# Substitutions in a nanobody designed against ribonuclease P protein

The target was the ribonuclease P protein component from Actinomycetes.

Target sequence: MLAPSQRIGHSRDFTRAVRHGRRVRRGHLVAHIAPADEMTRCGFIVSKAVGNSVIRHRVTRRLRALCHDQYADLPPSSLVVLRALPSAGAASFDALRADLRQIAGTVRTR

Starting nanobody, numbered sequentially like the target: QVQLVESGGGLVQAGGSLRLSCAASGSIENAIMVGWYRQAPGKQRELVAAIFGNGSTDYADSVKGRFTLSRDNAKNTVYLQMNSLKPEDTAVYYCNVLLEKDYWGQGTQVTVSS

The two are predicted to dock like this:
């Protein structure tokens, strides 16, 4: 489970990441990445295009778990907004895990 | 391609209200962000209000408590309810929808007289 300090708490930070951040797409996910002041913080965008509320809550929980599990592999001192593409609603947990690993690998190699 | 058409602007006395509408020619359900920007003469365009795909909202400090952003995905329409208007709210208001790229309306003039 991501700690409260590891989550984006201000909607202004969503604006910064989404509008001004680096955009990296892998599989079912798009990452929007912008600088943060101290520690890396994660946020999630799972829109109604992904599915009904049950599906959206499941995808959100999976992405939170994946960010927790791969936190050390994410870029340091960054806002990381993970956006689920519509296909994420039908994707397996393992597929989403692979997608996040590819995103983390891409952004950490610079 | 998505086209955005704003309406609801006009002249209003200070303390009054206006409701801006923005009709999209295509679906905005999968938008990353929908919202409104404004530009007063001689100033840079600034964010007024935004809704993200996760339901989070971002309001400019100067409009919090007075303006309310909403959307109707079935009608592909974004609304801005503007209450307790002040002369400093005078600007051209632009609808913005962020999908694969930014889409902008042509703008609607809001003029608040004292």
């Amino acid at each position: 489970m991501l700690a409260p300090s590891q989550r984006i708490g201000h909607s202004r930070d969503f604006t910064r990441a989404v509008r001004h951040g680096r955009r990296v797409r892998r599989g079912h996910l798009v990452a929007h990445i912008a600088p943060a002041d101290e520690m890396t913080r994660c946020g999630f965008i799972v829109s109604k295009a992904v599915g009904n509320s049950v599906i959206r809550h499941r995808v959100t929980r999976r992405l939170r778990a994946l960010c927790h599990d791969q936190y050390a592999d994410l870029p340091p001192s960054s806002l990381v907004v993970l956006r689920a593409l519509p296909s994420a609603g039908a994707a397996s947990f393992d597929a989403l895990r692979a997608d996040l690993r590819q995103i983390a690998g891409t952004v950490r190699t610079r | 391609q998505v086209q955005l058409v704003e309406s609801g602007g006009g002249l209003v006395q200070a303390g009054g209200s206006l409701r801006l509408s923005c009709a999209a020619s295509g679906s905005i359900e999968n938008a990353i962000m929908v919202g409104w920007y404004r530009q007063a003469p001689g100033k840079q365009r600034e964010l007024v209000a935004a809704i993200f795909g996760n339901g989070s909202t971002d309001y400019a400090d100067s409009v919090k408590g007075r303006f309310t952003l909403s959307r109707d995905n079935a009608k592909n329409t974004v609304y801005l309810q503007m209450n307790s208007l002040k002369p400093e709210d005078t600007a051209v208001y632009y609808c913005n929808v962020l999908l694969e790229k930014d889409y902008w309306g042509q703008g609607t003039q809001v003029t608040v007289s004292s």

All structures and outcomes described here were predicted computationally rather than measured by experiment.

Candidate 1 had glycine in place of Asn96 and asparagine in place of Asp102, both in the nanobody's CDR3. Asn96 had formed a hydrogen bond, and Asp102 a salt bridge, with target Arg19. The pair was strongly disfavored by the calculation, and the starting design remained the baseline. No reliable binding arrangement emerged. Arg19 probably needed its polar partners, although the two substitutions could not be judged separately.

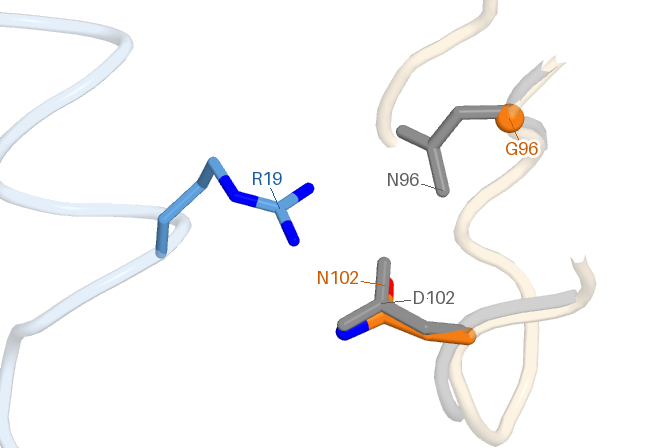
Gly96 and Asn102 overlaid on the earlier pose near Arg19, with old side chains in gray, new ones in orange and target residues in blue. In every panel, a dashed line is a polar contact in that particular model; some don't hold up in repeat predictions, and the text doesn't count them.

Candidate 2 carried leucine in place of Ile32, a CDR1 residue that lay against target Val18 and Arg83. It was a poorer predicted binder than the baseline and was dropped. Leucine kept both contacts and also reached target Ile45, so the contacts did not explain the decline.

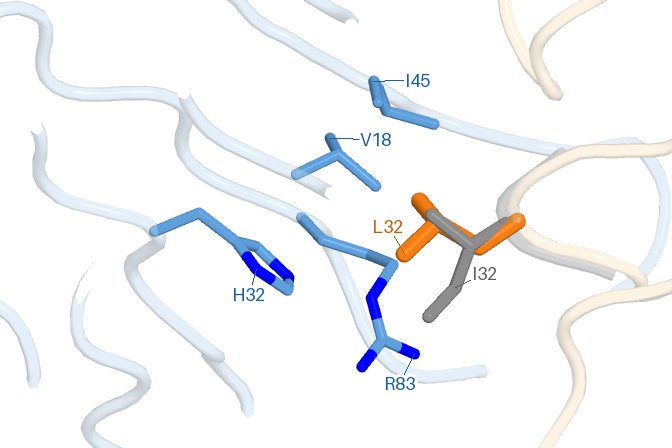
Leucine in place of Ile32, with target Val18, His32, Ile45 and Arg83.

Candidate 3 put arginine in place of Asp58 in CDR2. The aspartate had rested against target Ser11 and Arg12 and hydrogen-bonded to Thr15. The calculation heavily disfavored this substitution and could not place the nanobody with confidence. A long, positive side chain beside target Arg12 probably brought both repulsion and crowding.

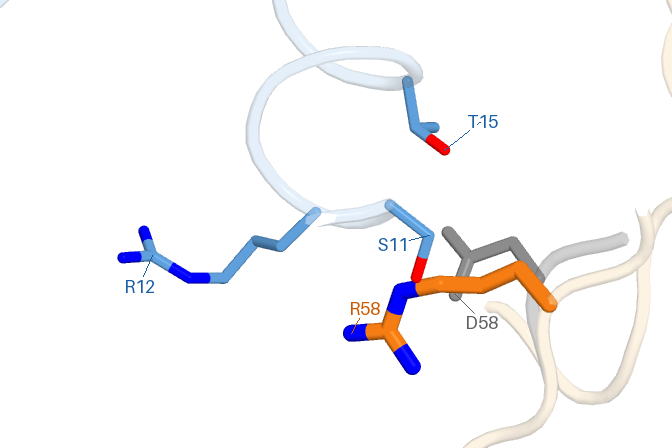
Arginine in place of Asp58, with target Ser11, Arg12 and Thr15.

Candidate 4 introduced histidine in place of Gly53, where CDR2 grazed target Ile45, Val46 and Ser47. The result was a much poorer predicted binder with no dependable pose. The loop may have passed too close to the target to admit a ring, or it may have needed a backbone conformation that glycine adopts most easily.

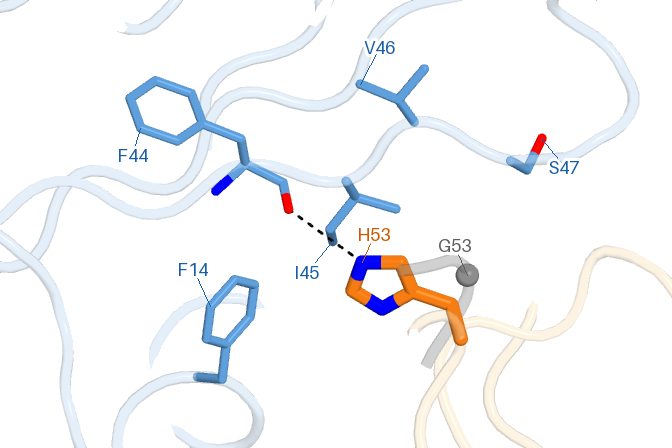
Histidine in place of Gly53, with target Phe14 and residues Phe44 to Ser47.

Candidate 5 had tyrosine in place of Phe52, whose ring sat in CDR2 against Phe14, Thr15 and Val18 of a target helix. It was strongly disfavored, and its position on the target was uncertain. Tyrosine adds only a hydroxyl group, which suggested that this largely nonpolar site had little room or no hydrogen-bonding partner for it.

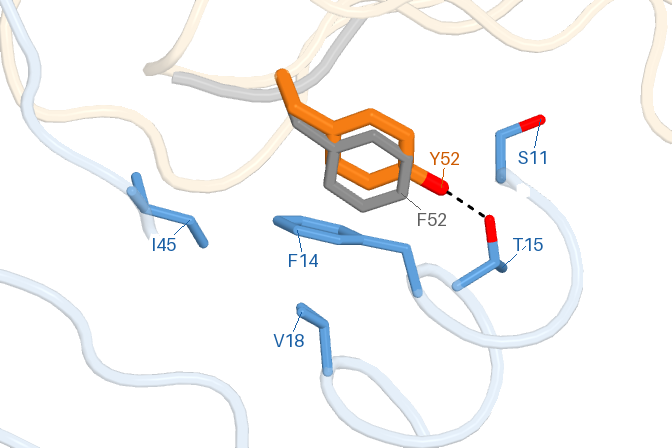
Tyrosine in place of Phe52, with target Ser11, Phe14, Thr15, Val18 and Ile45.

Candidate 6 used glutamate in place of Asp58, the neighbor of target Ser11, Arg12 and Thr15. It proved a far poorer predicted binder. Glutamate reproduced the local contacts, including the hydrogen bond to Thr15, but nanobody Phe52 lost contact with target Val18, and nanobody Asp61 lost its salt bridge to target Arg12. The extra methylene group may have displaced the surrounding surface even though the charge was preserved.

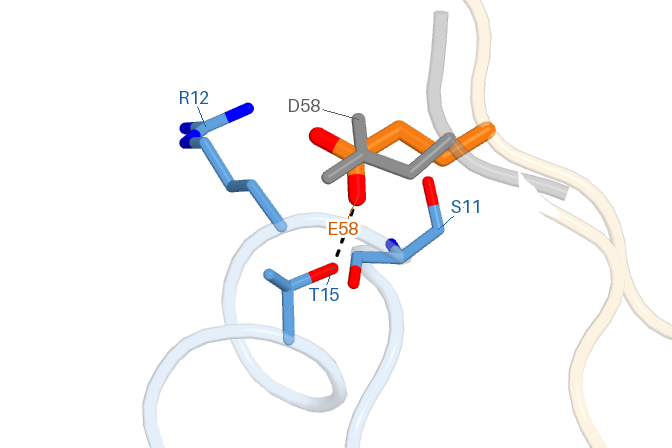
Glutamate in place of Asp58, with target Ser11, Arg12 and Thr15.

Candidate 7 carried glutamine in place of Leu98, a CDR3 residue in faint contact with target Val18 and Arg19. The calculation disfavored it by a wide margin and gave no trustworthy model of the complex. Leucine may have provided nonpolar cover for Val18 and the aliphatic stem of Arg19, a role poorly suited to an amide.

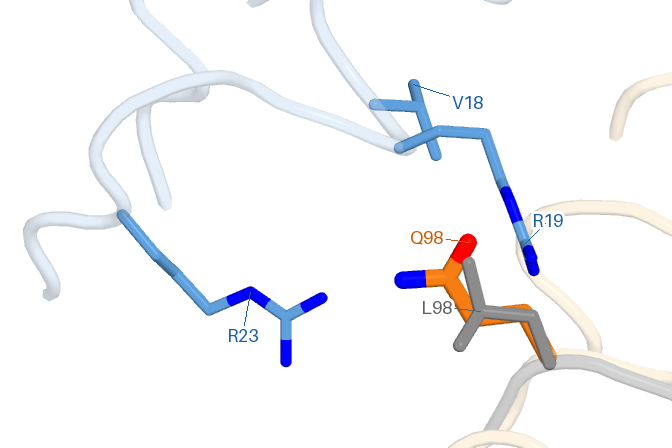
Glutamine in place of Leu98, with target Val18, Arg19 and Arg23.

Candidate 8 combined leucine in place of Glu29 in CDR1 with arginine in place of Ser56 in CDR2. Glu29 had lain against target Lys48, while Ser56 had only brushed target Ser11 and Phe14. This was a better predicted binder, and it became the baseline. Leu29 contacted target Lys48 and Ala49. Arg56 lay along target Phe14 and formed hydrogen bonds with Ser11 and the backbone of Ile8 and Gly9. The gain could have come from leucine's nonpolar contacts, from arginine's reach to backbone carbonyls, or from both.

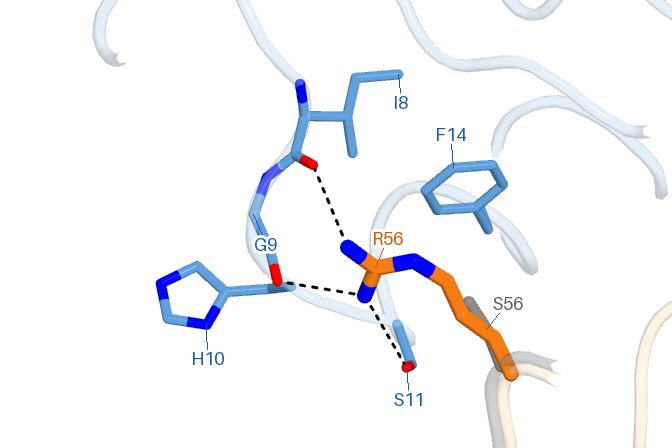
Arginine in place of Ser56, with target Ile8, Gly9, His10, Ser11 and Phe14.

Candidate 9 put leucine in place of Gly53, which in this baseline skimmed target residues Ile45 to Lys48. It was a much poorer predicted binder, and no convincing pose was found. An aliphatic side chain thus fared badly where histidine had, pointing to limited space or backbone geometry more than to polarity.

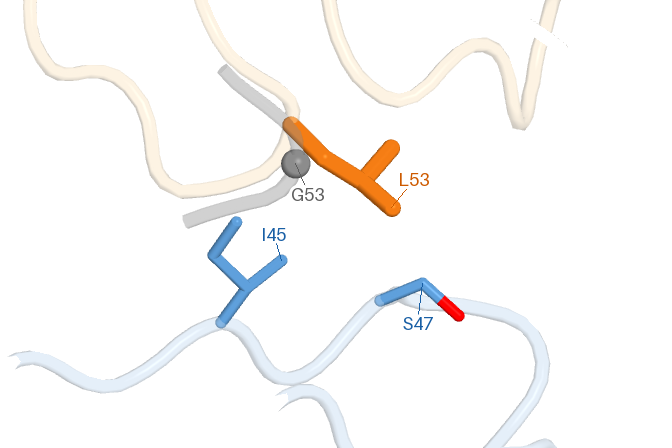
Leucine in place of Gly53, with target Ile45 and Ser47.

Candidate 10 had tyrosine in place of Leu99, a CDR3 residue that made only marginal contact with target Arg23. The calculation favored it, and Tyr99 was carried forward in the baseline. Tyrosine itself remained peripheral, but the adjacent Glu100 gained salt bridges to target Arg23 and Arg83. The benefit was therefore probably indirect, perhaps through a loop conformation that presented the glutamate to both arginines.

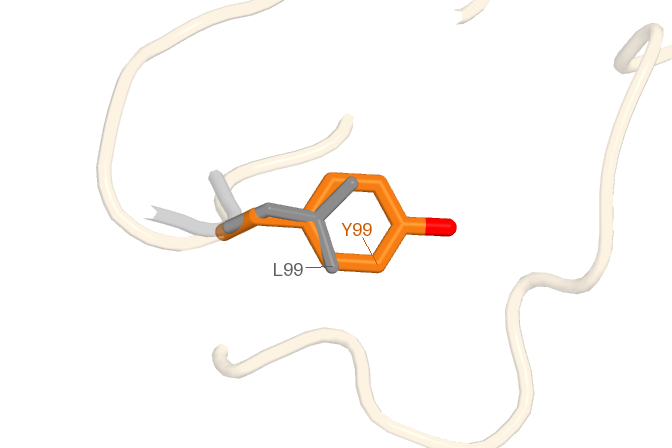
Tyrosine in place of Leu99, with no target residue near enough to be drawn.

Candidate 11 introduced aspartate in place of both Asn96 and Glu100. Asn96 had hydrogen-bonded to target Arg19, and Glu100 had made the two salt bridges plus a backbone hydrogen bond to target Arg23. The combination was strongly disfavored and left the binding arrangement unresolved. Asp100 may have been too short to bridge the arginines, or Asp96 may have repelled the nanobody's own Asp102. Neither substitution was tested alone.

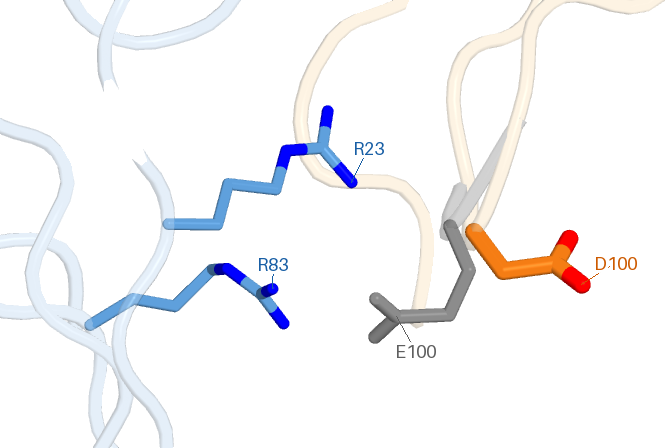
Aspartate in place of Glu100, overlaid on the earlier pose with target Arg23 and Arg83.

Candidate 12 used leucine in place of Met33, a CDR1 residue resting against target Arg19. A poorer predicted binder resulted, and methionine was retained. Leucine made only weak contact with target Val18 and Arg19, and nanobody Glu100 lost both salt bridges. In this baseline, the shorter, branched side chain may have shifted the fit enough to disturb CDR3.

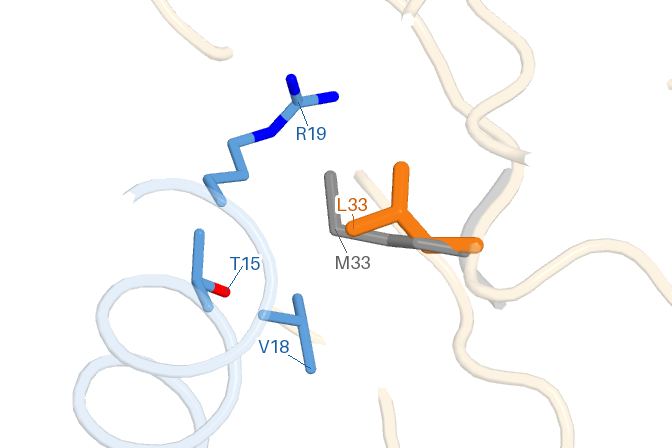
Leucine in place of Met33, with target Thr15, Val18 and Arg19.

Candidate 13 carried isoleucine in place of Phe52, which had contacted target Phe14, Thr15 and Val18. It was favored by the calculation and became the baseline. Isoleucine kept the contact with Phe14 and otherwise met target Ser11 and Ile45. Nanobody Met33 gained contact with target Thr15, while nanobody Arg56 no longer lay against Ser11. A compact hydrophobic group probably suited this site better than an aromatic ring, consistent with the poor result for the still larger tyrosine.

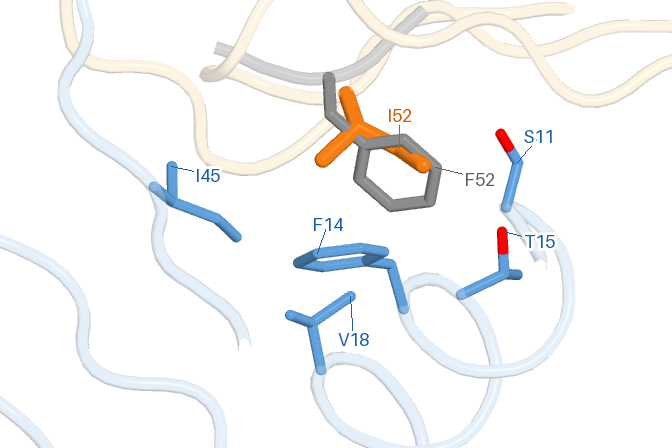
Isoleucine in place of Phe52, with target Ser11, Phe14, Thr15, Val18 and Ile45.

Candidate 14 put tyrosine in place of Asp58. By this stage the aspartate formed a salt bridge with target Arg12 in addition to its contacts with Ser11 and Thr15. The candidate was a far poorer predicted binder and could not be positioned reliably. Tyrosine removed the negative charge and probably crowded a site that had not accommodated even glutamate well.

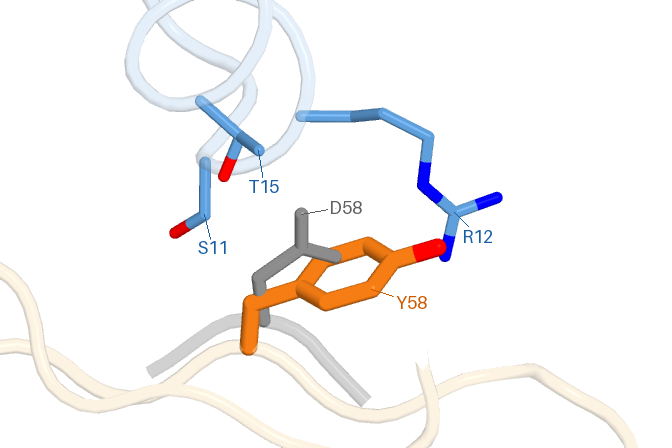
Tyrosine in place of Asp58, overlaid on the earlier pose with target Ser11, Arg12 and Thr15.

Candidate 15 had tyrosine in place of Ile52 and leucine in place of Asn54, both in CDR2. Ile52 had touched target Ser11, Phe14 and Ile45, while Asn54 had lain against Ile45 and hydrogen-bonded to the backbone of target Phe44. The calculation strongly disfavored the pair and produced no credible pose. Leucine's side chain could not make that hydrogen bond, but tyrosine alone had already fared badly at position 52, so the cost of losing Asn54 remained unknown.

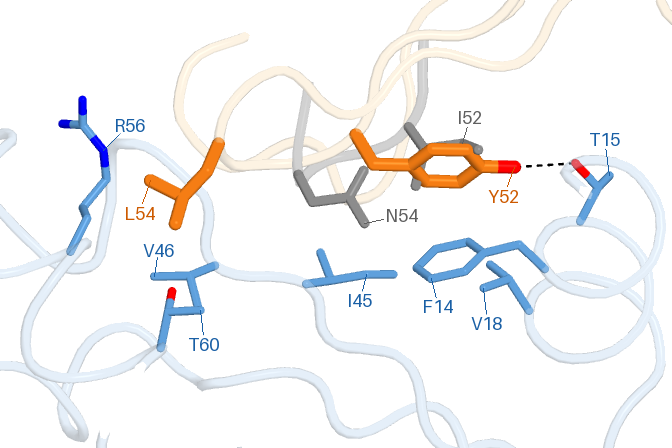
Tyrosine in place of Ile52 and leucine in place of Asn54, with target residues including Phe14, Thr15, Val18 and Ile45.

Candidate 16 combined leucine in place of Met33 with arginine in place of Tyr59 in CDR2. Met33 had contacted target Thr15 and Arg19, and the backbone of Tyr59 had hydrogen-bonded to target Arg12. Predicted binding was essentially unchanged, and the baseline was kept. Leu33 lightly touched target Thr15, Val18 and Arg19. Arg59 preserved the hydrogen bond, as was plausible for an interaction made through the main chain.

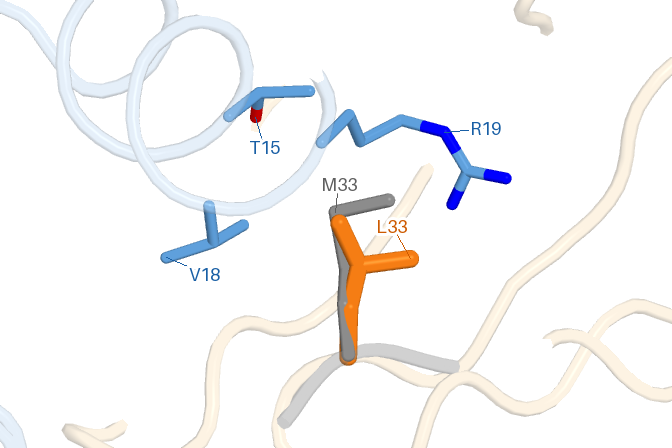
Leucine in place of Met33, with target Thr15, Val18 and Arg19.

Candidate 17 introduced only leucine in place of Met33, the neighbor of target Thr15 and Arg19. The calculation neither favored nor disfavored it appreciably, so methionine stayed. Leucine rested against Thr15 alone, and unlike in candidate 12, the Glu100 salt bridges were not lost. Its effect apparently depended on context, since the two baselines differed at position 52. Comparison with candidate 16 also suggested that Arg59 had been roughly neutral.

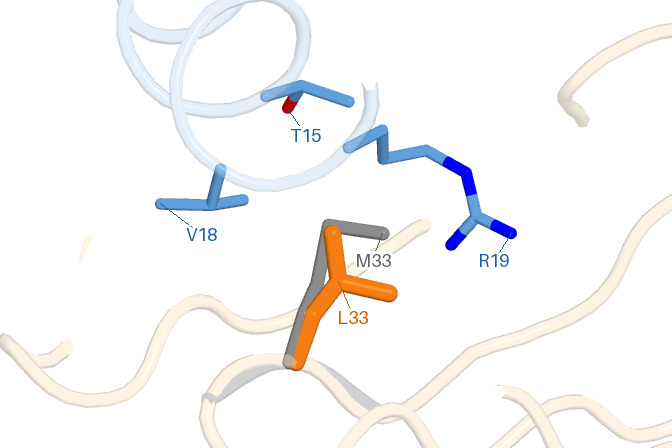
Leucine in place of Met33, shown beside target Thr15, Val18 and Arg19.

Candidate 18 used leucine in place of Asp58, which engaged target Ser11, Arg12 and Thr15. It was heavily disfavored, with no well-defined complex. Leucine has a similar branching pattern to aspartate but can form neither the salt bridge nor the hydrogen bond. Taken with the other substitutions here, this suggested that both short length and acidity mattered.

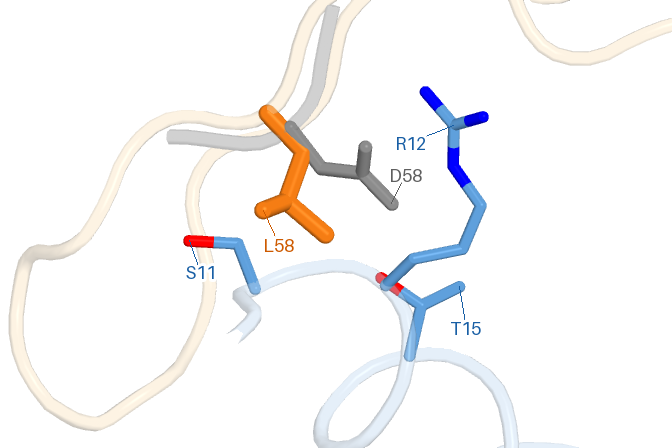
Leucine in place of Asp58, overlaid on the earlier pose with target Ser11, Arg12 and Thr15.

Candidate 19 carried isoleucine in place of Gly53, which lay at the edge of contact with target Ile45, Val46 and Ser47. It was a much poorer predicted binder than the baseline. Isoleucine pressed against Ser47, but nanobody Ile32 lost target Val18, and nanobody Ile52 lost target Ser11 and Ile45. The added bulk probably propped the nanobody away from the surface, which could also account for the histidine and leucine results.

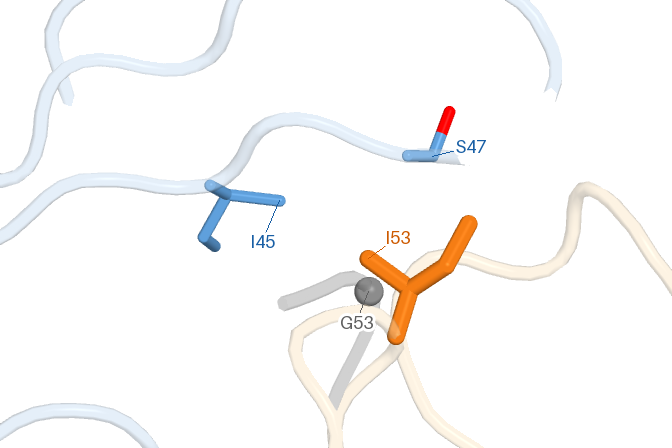
Isoleucine in place of Gly53, with target Ile45 and Ser47.

The best design overall was candidate 13, with leucine in place of Glu29, isoleucine in place of Phe52, arginine in place of Ser56 and tyrosine in place of Leu99. It was a far better predicted binder than the starting nanobody, and its interface was modelled with confidence.

Final sequence: QVQLVESGGGLVQAGGSLRLSCAASGSILNAIMVGWYRQAPGKQRELVAAIIGNGRTDYADSVKGRFTLSRDNAKNTVYLQMNSLKPEDTAVYYCNVLYEKDYWGQGTQVTVSS

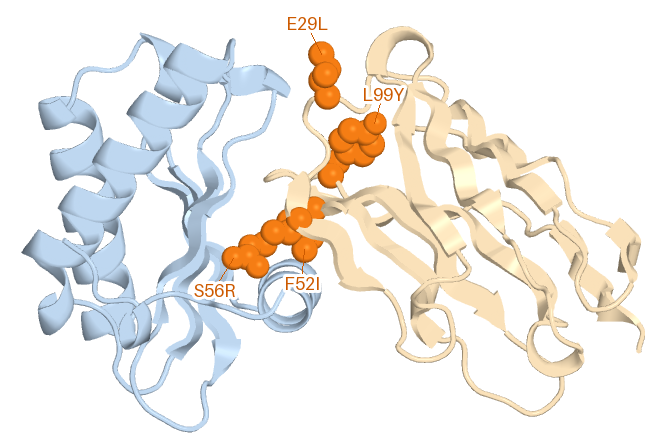
The final complex, with the target in pale blue, the nanobody in pale orange and side chains that differ from the start as orange spheres.

The predictions favored a binder that met this target's arginines with precisely placed acidic and polar groups. Nanobody Asp58 served target Arg12 and Thr15, while Asn96, Asp102 and framework Tyr37 engaged target Arg19. Glu100 bridged target Arg23 and Arg83, apparently helped by the neighboring Tyr99.

Around target Phe14, Val18 and Ile45, the calculation favored aliphatic side chains, namely Ile32, Ile52 and Leu98. Glycine was preferred at position 53, beside Asn54 and its hydrogen bond to the target backbone. Leu29 near target Lys48 and Arg56 at the backbone of target Gly9 were favored as a pair. Position 59 tolerated arginine, and position 33 tolerated leucine in the final design, neither with any gain.

The substitutions to avoid, according to the predictions, were larger or nonacidic residues at position 58, bulky side chains at 53, tyrosine at 52, glutamine at 98 and leucine at 32, along with the paired changes that altered the CDR3 partners of the target's arginines.